The binder covered a mostly helical surface on the C-terminal domain of sporulation initiation factor Spo0A from an unclassified Caudoviricetes virus. This surface combined a hydrophobic patch with charged side chains and both ends of the target chain.

Target sequence: MNNRDEIKQELIGLGFNVNSKGIAYFIDAIEYIKENTLEWETMTIYEFIAKKHNSTISRVERTMRFAIEPAIKNIQEKYRYYYKINTSKFLNLIRIQMI

Starting nanobody (VHH): QVQLVESGGGLVQTGDSLRLSCAASGRTLSTYFMGWFRQAPGKERELVAAINIRGGRTYYADFAKGRFTISRDNAKNMLYLRMSSLKPEDTAVYYCAASGRILFTTEEENYHYWGQGTQVTVSS

Predicted structure:
């Protein structure tokens, strides 16, 4: 099992749809955070993904926002964070695990 | 893809200190949660200590608290375990392991990359 597969399986376990374009974008985002743990902004991650997939920042943001929706309750339980979850907050909860 | 090789094991006396090292090749460790596990003869493999990517979080099994220190040097691609006040009960094969998960984990099943182990034997 490679590192991208490990990330993918964990996201599926949180409720992400395995066939969605958005899960691939989250895998890319998480790999970016692992390499840039101390210095990142969500906009920079969207720019990176948009360039990689020949898309736009707006399309990437919307795709990821839609993809996270079925996972929100599981993210709240797993990270014990019982407030509103958006893409930026989830990525920061992941970052906190790594620092 | 990441290959892990432990070193620093050997025969020591009760009360001695020993530092285990784990060198990685193939891929950098700097994106992995890391852990040390051990298996004594006739026993199940058990977690000794774990450390997150940047080293801000660590976990120690009860038997290791106060005696063992896990650390990492991402620039050198190394993981360490300093063991002090060693006891005969610490005799085991010690394994370096890596996890590519998102959530910090102490569960053996989430570690998918393993070294071959290094023997530590503590005599009376």
């Amino acid at each position: 099992m490679n590192n991208r597969d490990e990330i993918k399986q964990e996201l599926i376990g949180l409720g992400f749809n395995v066939n969605s374009k958005g899960i691939a974008y989250f895998i890319d985002a998480i790999e970016y955070i692992k390499e840039n743990t101390l210095e990142w902004e969500t906009m920079t991650i969207y720019e990176f993904i948009a360039k990689k997939h020949n898309s736009t920042i707006s399309r990437v943001e919307r795709t990821m926002r839609f993809a996270i929706e079925p996972a929100i309750k599981n993210i709240q339980e797993k990270y014990r964070y019982y407030y509103k979850i958006n893409t930026s907050k989830f990525l920061n909860l992941i970052r906190i695990q790594m620092i | 893809q990441v290959q892990l090789v432990e070193s620093g094991g050997g025969l020591v006396q009760t009360g001695d200190s020993l530092r285990l090292s784990c060198a990685a090749s193939g891929r950098t460790l700097s994106t992995y949660f890391m852990g040390w596990f051990r298996q004594a003869p006739g026993k199940e493999r058990e977690l000794v200590a774990a450390i997150n990517i940047r080293g801000g979080r660590t976990y120690y099994a009860d038997f290791a608290k106060g005696r063992f220190t896990i650390s990492r040097d991402n620039a050198k691609n190394m993981l360490y375990l300093r063991m002090s006040s060693l006891k005969p009960e610490d005799t085991a094969v010690y394994y370096c392991a890596a996890s590519g998960r998102i959530l910090f984990t102490t569960e053996e099943e989430n570690y998918h990359y393993w070294g071959q182990g290094t023997q530590v034997t503590v005599s009376s």

Residues are numbered sequentially along each chain, not by an antibody scheme. Of the nanobody's three binding loops, CDR1 lay against target K34 and Q97, and CDR2 followed target Q97 to I99. CDR3 met target E6 and E10 and set its own I102 against target I7, L11, I30 and I94.

All structures were computed, and every effect on binding was judged from a model's scoring of the interface rather than measured. Each variant was made from the best design so far, called the incumbent.

## Variant 1: S99D

The mutation S99D replaced a CDR3 serine that only grazed target E6. The predicted effect was negative. D99 held no steady contact, and binder H112 lost its hold on E6, although binder R101 and Y113 now rested against that glutamate. Repulsion between the two acidic side chains may have rearranged the loop.

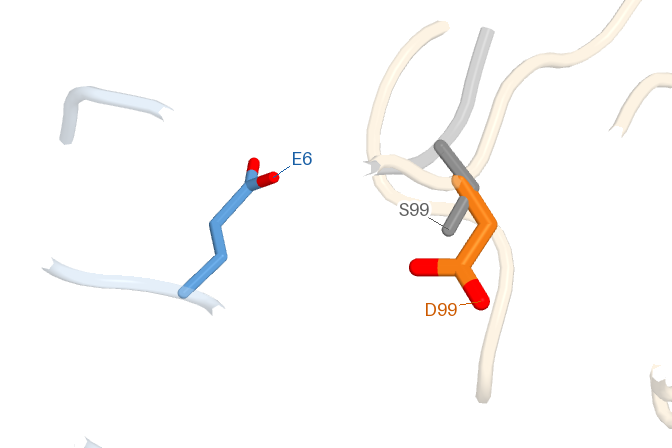
S99D is shown near target E6, with the old side chain gray, the new one orange and target residues blue. Dashes in these pictures mark polar contacts in a single prediction; the text counts only contacts that most of the models share.

## Variant 2: R54G

In CDR2, R54G removed a side chain that lay against target T37, L38, M98 and I99. Predicted binding was weaker. Glycine kept the backbone hydrogen bond to M98 but none of the packing, suggesting that the long arginine was useful for the surface it covered.

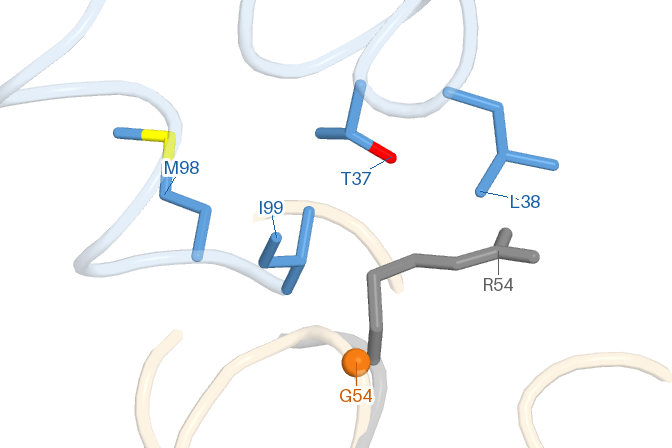
R54G is shown with target T37, L38, M98 and I99.

## Variant 3: S99L

S99L put a branched hydrophobic side chain in place of the serine near target E6. The variant was far inferior by the score, and the model could not place it reliably on the target. Leucine may have been too bulky for this part of CDR3.

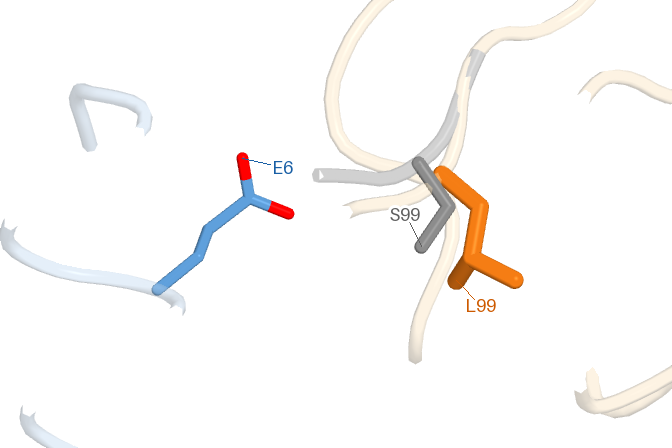
S99L is overlaid on the earlier design's pose, near target E6.

## Variant 4: F33L and Y113D

F33L removed a CDR1 ring that rested on target Q97, while Y113D replaced a CDR3 tyrosine hydrogen-bonded to the backbone of target M1. This variant was predicted to bind more weakly. L33 had no lasting contact, and D113 only brushed M1. Both shorter side chains seemed to fall short of their partners, but their effects could not be separated.

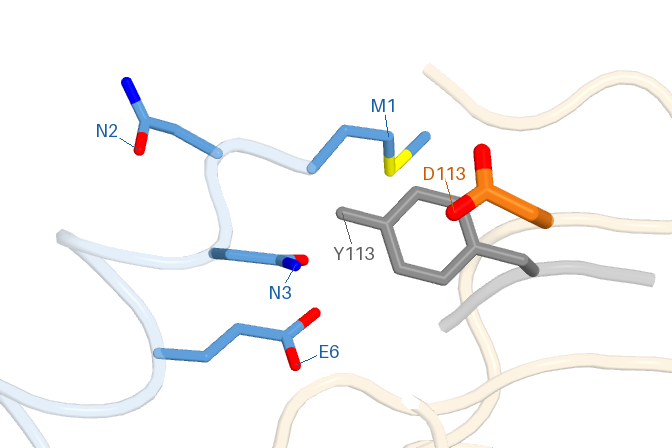
Y113D is shown with target M1, N2, N3 and E6.

## Variant 5: T31N and H112D

T31N altered a CDR1 residue lying against target K34, and H112D a CDR3 residue that packed against and hydrogen-bonded to target E6. The predicted effect was strongly negative. N31 retained only the backbone bond to K34, D112 brought a negative charge close to E6, and binder R101 lost its salt bridge to target E10. Charge repulsion was a plausible cause, though the lost threonine packing may have contributed.

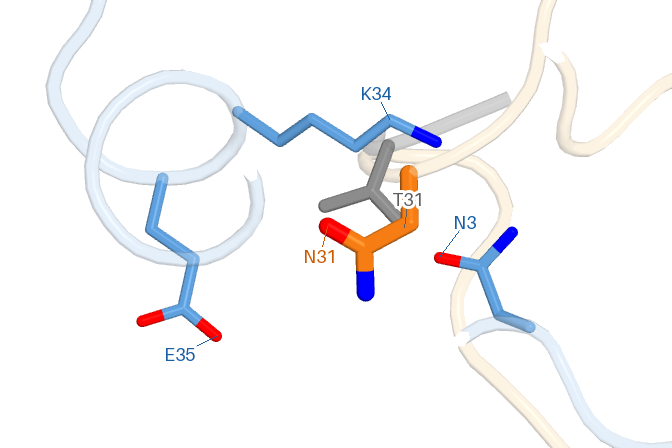
T31N is shown with target N3, K34 and E35.

## Variant 6: Y32D and I53Y

Y32D changed a CDR1 tyrosine in faint contact with target N3, and I53Y enlarged a CDR2 residue seated against target K34 and M98. Predicted binding was much weaker, and no dependable pose emerged. Either crowding at position 53 or loss of the ring at 32 could have been responsible.

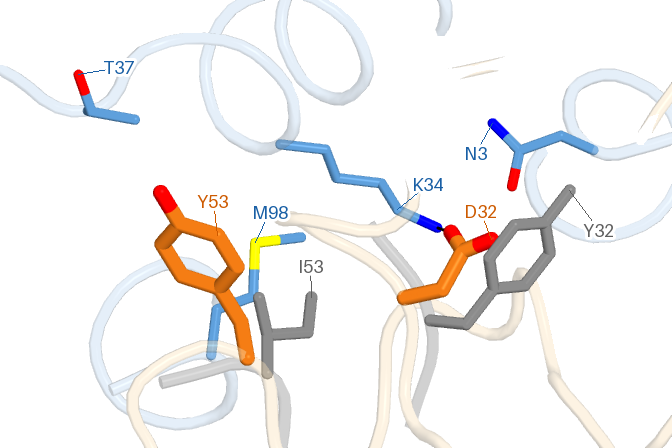
I53Y and Y32D are shown with target N3, K34, T37 and M98.

## Variant 7: F33I, S99N and R101K

F33I and S99N changed residues beside target Q97 and E6, respectively, while R101K replaced the CDR3 arginine salt-bridged to target E10. By the score, the combination was far inferior. Its placement was uncertain, so contacts offered no explanation, but keeping a positive charge at 101 was not enough in this combination.

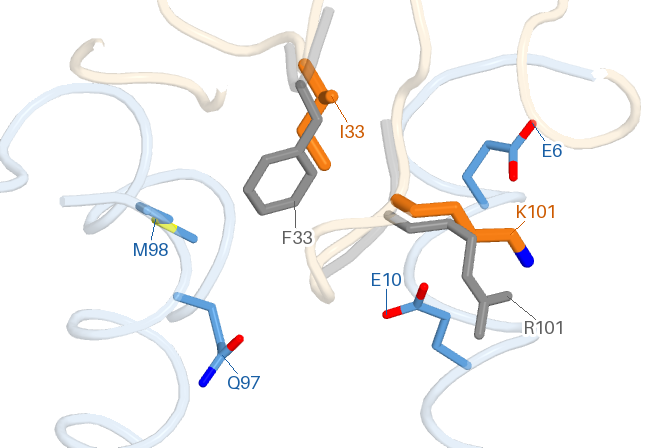
R101K and F33I are shown with target E6, E10, Q97 and M98.

## Variant 8: I53L

I53L exchanged the isoleucine against target K34 and M98 for its isomer. The variant was predicted to bind more tightly and became the incumbent. L53 touched the same two residues, so the contacts alone did not explain the gain. Moving the branch point away from the backbone may have eased the fit against the methionine and the lysine's hydrocarbon stem.

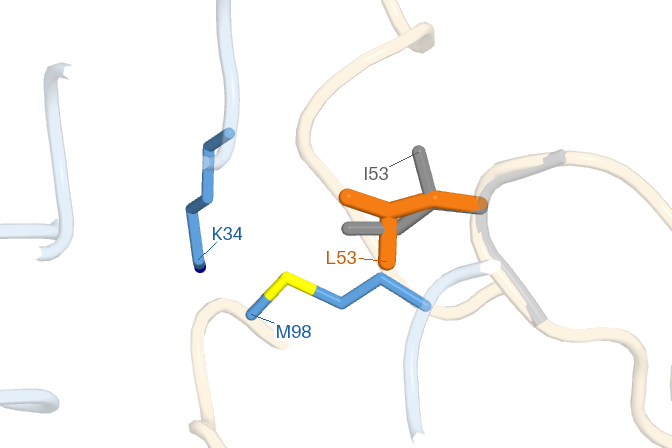
I53L is shown with target K34 and M98.

## Variant 9: R54P and R101H

R54P replaced the arginine covering target T37, M98 and I99, and R101H the one paired with target E10. The predicted effect was strongly negative, with no reliable binding arrangement. Proline restricts the backbone and lacks an amide hydrogen, while histidine is shorter and mostly neutral, so either could have undone an anchoring contact.

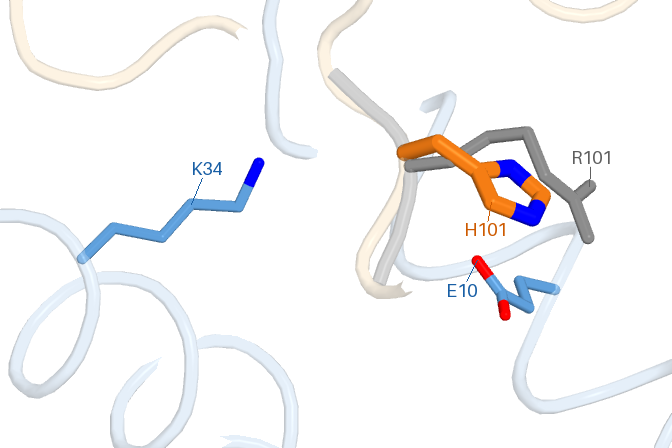
R101H is shown with target E10 and K34.

## Variant 10: N52H and F104L

N52H and F104L both changed partners of target Q97. Binder N52 hydrogen-bonded to its backbone and also touched target M98, while binder F104 bonded to Q97 through its own backbone. Predicted binding was far weaker, and the complex could not be modelled with confidence. Histidine may have fitted poorly, or the phenylalanine ring may have supported the shape of CDR3.

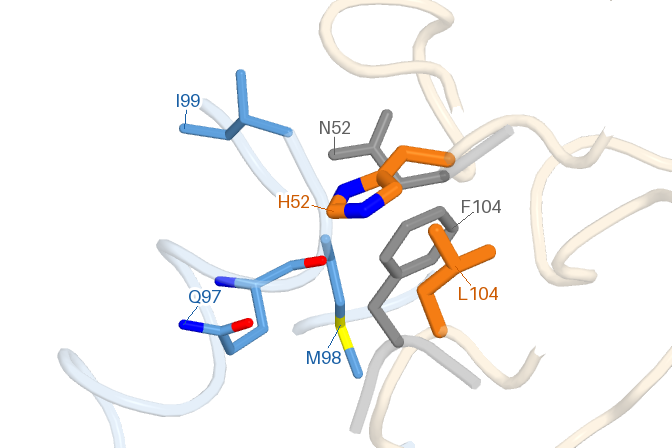
N52H and F104L are shown with target Q97, M98 and I99.

## Variant 11: S30V, S99A and F104D

S30V and S99A replaced serines that skimmed target K34 and E6, respectively, and F104D made the residue backbone-bonded to target Q97 acidic. The result was far inferior by the score. No trustworthy pose was available to explain this, although trading a large ring for a charge was the most drastic chemical change.

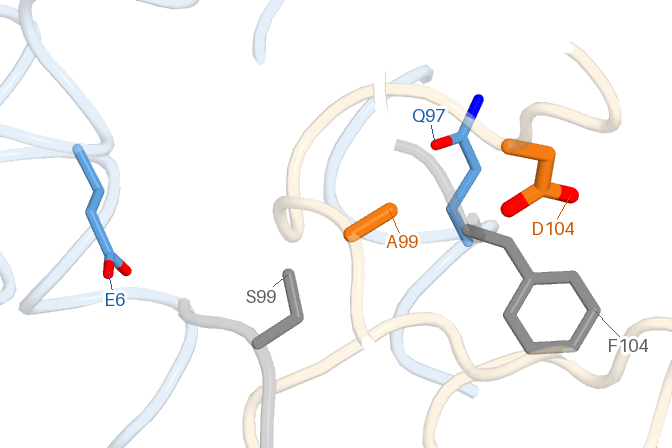
F104D and S99A are shown with target E6 and Q97.

## Variant 12: Y32F and G100R

Y32F removed a hydroxyl from the ring near target N3, while G100R replaced a CDR3 glycine whose backbone bonded to target E6 and K34. The variant was predicted to bind much more weakly, and its position on the target was unresolved. A backbone so close to the target may have left no room for arginine, though that mutation was not tested alone.

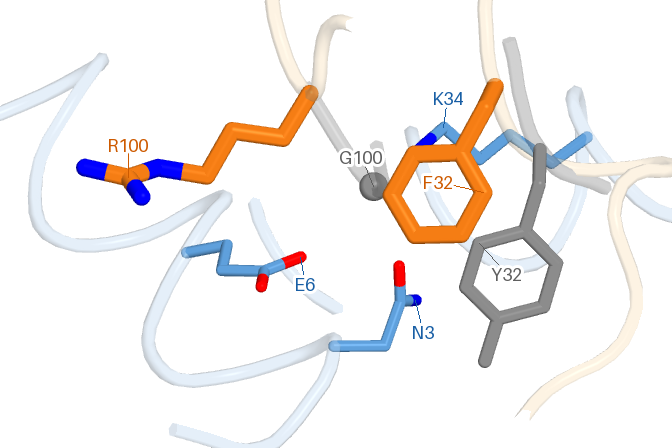
G100R and Y32F are shown with target N3, E6 and K34.

## Variant 13: S99G

S99G removed the small side chain near target E6 altogether. The predicted effect was negative. G99 made no steady contact, and the binder shifted: its R27 and Y32 engaged E6, but its G100 lost the backbone bond there, and its T31 and L53 each lost a contact with target K34. Together with the aspartate and leucine results, this suggested that serine helped hold the loop in shape.

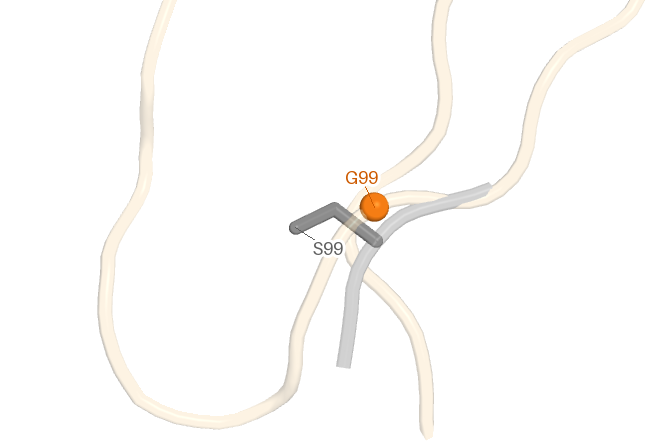
S99G is shown with the old binder laid onto the new pose and no target residue near enough to draw.

## Variant 14: E107D and Y113R

E107D shortened a CDR3 residue with no steady target partner, and Y113R replaced a tyrosine that, in the incumbent, hydrogen-bonded to target E6 and the M1 backbone. Predicted binding was stronger, and both mutations were carried forward.

R113 kept the M1 bond, added one to target N3 and formed a salt bridge with E6. Binder Y32 also engaged N3, while D107 still had no partner. Arginine's reach and charge probably suited this polar, acidic corner, although an indirect contribution from E107D could not be excluded.

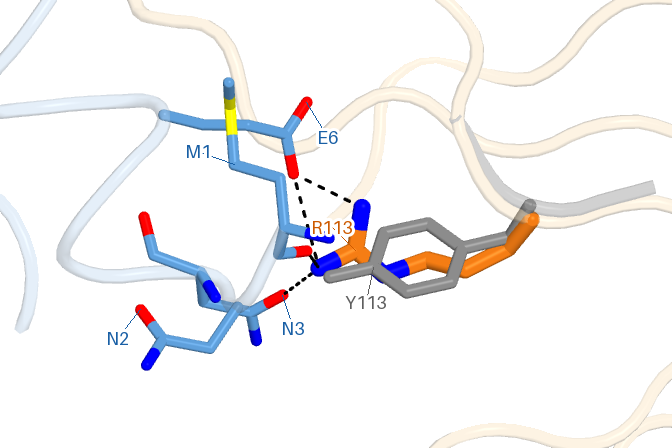
Y113R is shown with target M1, N2, N3 and E6.

## Variant 15: L29F, Y32F and L103M

L29F changed a CDR1 residue without steady target contact, and Y32F the tyrosine now bonded to target N3. L103M replaced a CDR3 leucine lying against target K78, Y79 and Q97. The variant was superior by the score and became the incumbent.

F29 made no steady contact, and F32 rested on N3 without the hydrogen bond. M103 retained K78, Q97 and a backbone bond to target E10 but lost Y79, and binder H112 lost its hydrogen bond to target E6. These contacts did not account for the gain, which may have come from packing within the loops. The tolerance of Y32F here pointed toward G100R as the problem in variant 12.

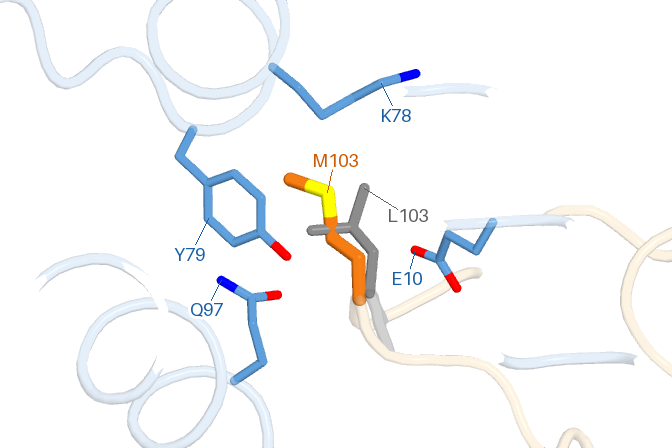
L103M is shown with target E10, K78, Y79 and Q97.

## Variant 16: S30A and N52Y

S30A trimmed a serine that grazed target K34, and N52Y enlarged the asparagine that bonded to the target Q97 backbone and touched M98. The pair was predicted to bind more weakly. A30 held no contact, Y52 leaned on Q97 without the bond, and binder L53 and R54 lost their backbone bonds to M98, although R54 gained one to target I99. The larger ring may have displaced CDR2 along the target's tail.

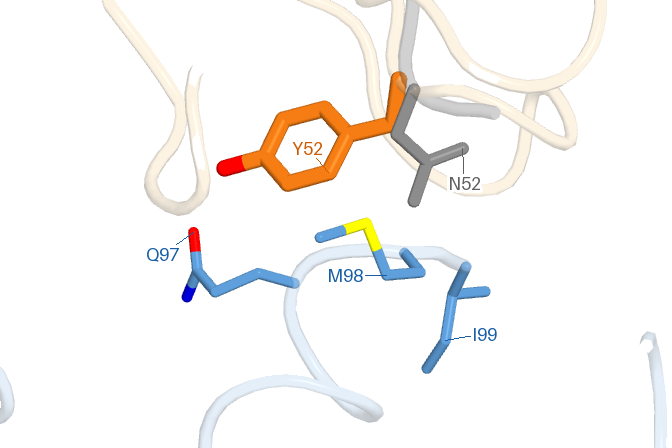
N52Y is shown with target Q97, M98 and I99.

## Variant 17: T31D, R57H and R101D

T31D and R57H changed residues that lay against target K34 and lightly touched target Q97, respectively, while R101D reversed the charge facing target E10. Predicted binding was much weaker, and the model found no convincing pose. Repulsion from E10 was a likely contributor, though it was not isolated from the other changes.

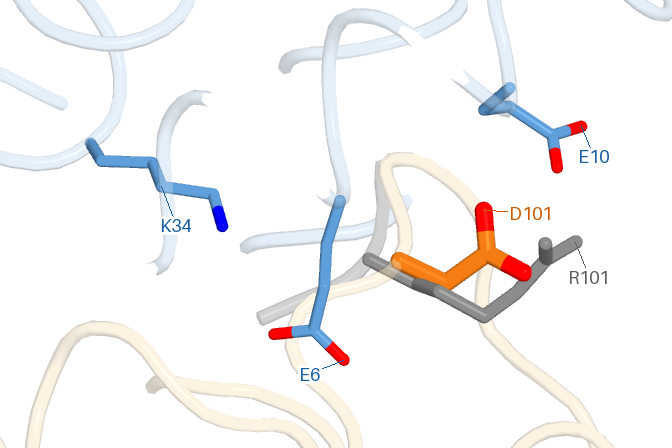
R101D is shown with target E6, E10 and K34.

## Variant 18: L53R, M103L and Y111F

L53R replaced the leucine against target K34 and M98, M103L restored the original residue beside target K78 and Q97, and Y111F altered a CDR3 residue with no steady contact. The predicted effect was strongly negative. L103 regained target Y79 and F111 remained unengaged, but R53 placed a positive charge near K34, and binder T31, F32 and F33 each lost a contact. Repulsion from the lysine may have loosened CDR1.

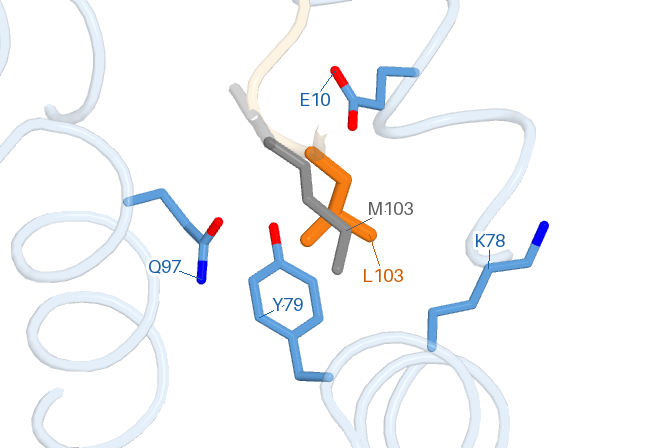
M103L is shown with target E10, K78, Y79 and Q97.

## Variant 19: F32W and R101I

F32W enlarged the ring resting on target N3, and R101I removed the charge paired with target E10. By the score, this variant was far inferior. Both new residues still packed against those partners, but the E10 salt bridge was gone, as was the bond from binder R113 to N3. Packing alone probably could not replace the charge pair, although tryptophan may also have disturbed the N3 site.

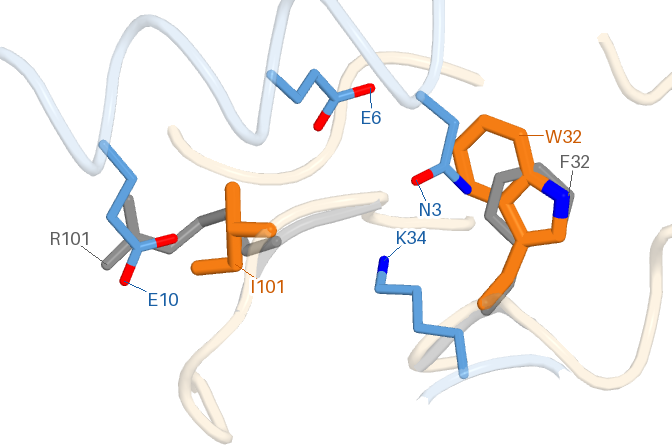
R101I and F32W are shown with target N3, E6, E10 and K34.

## The resulting design and the target's preferences

Variant 15 was the best design overall, carrying L29F, Y32F, I53L, L103M, E107D and Y113R. It was predicted to bind far more tightly than the starting nanobody, and its interface was modelled with confidence.

Final sequence: QVQLVESGGGLVQTGDSLRLSCAASGRTFSTFFMGWFRQAPGKERELVAAINLRGGRTYYADFAKGRFTISRDNAKNMLYLRMSSLKPEDTAVYYCAASGRIMFTTDEENYHRWGQGTQVTVSS

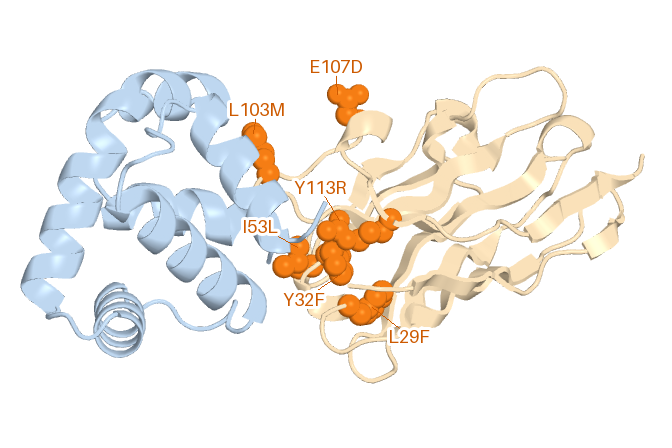
The final complex is shown with the target pale blue, the binder pale orange and side chains that differ from the start as orange spheres.

The predictions favored a hydrophobic center flanked by complementary charges. Binder I102, which was never varied, covered the target's hydrophobic patch, with M103 beside it. Arginines at binder positions 101 and 113 paired with target E10 and E6. In CDR2, the preferred residues were a compact hydrogen-bonding asparagine at 52, leucine at 53 against target K34 and M98, and a long side chain at 54, with backbone bonds to the target's tail. In CDR1, T31 met target K34, and rings at 32 and 33 rested on target N3 and Q97.

The predictions also favored keeping binder S99 and, on less direct evidence, G100 and F104. They disfavored acidic residues facing target E6 or E10, positive charge at binder position 53 beside target K34, and added bulk at binder positions 52, 53, 99 and 100. Only positions 53, 54 and 99 were tested by single mutations, so the other preferences remained inferences from combined changes.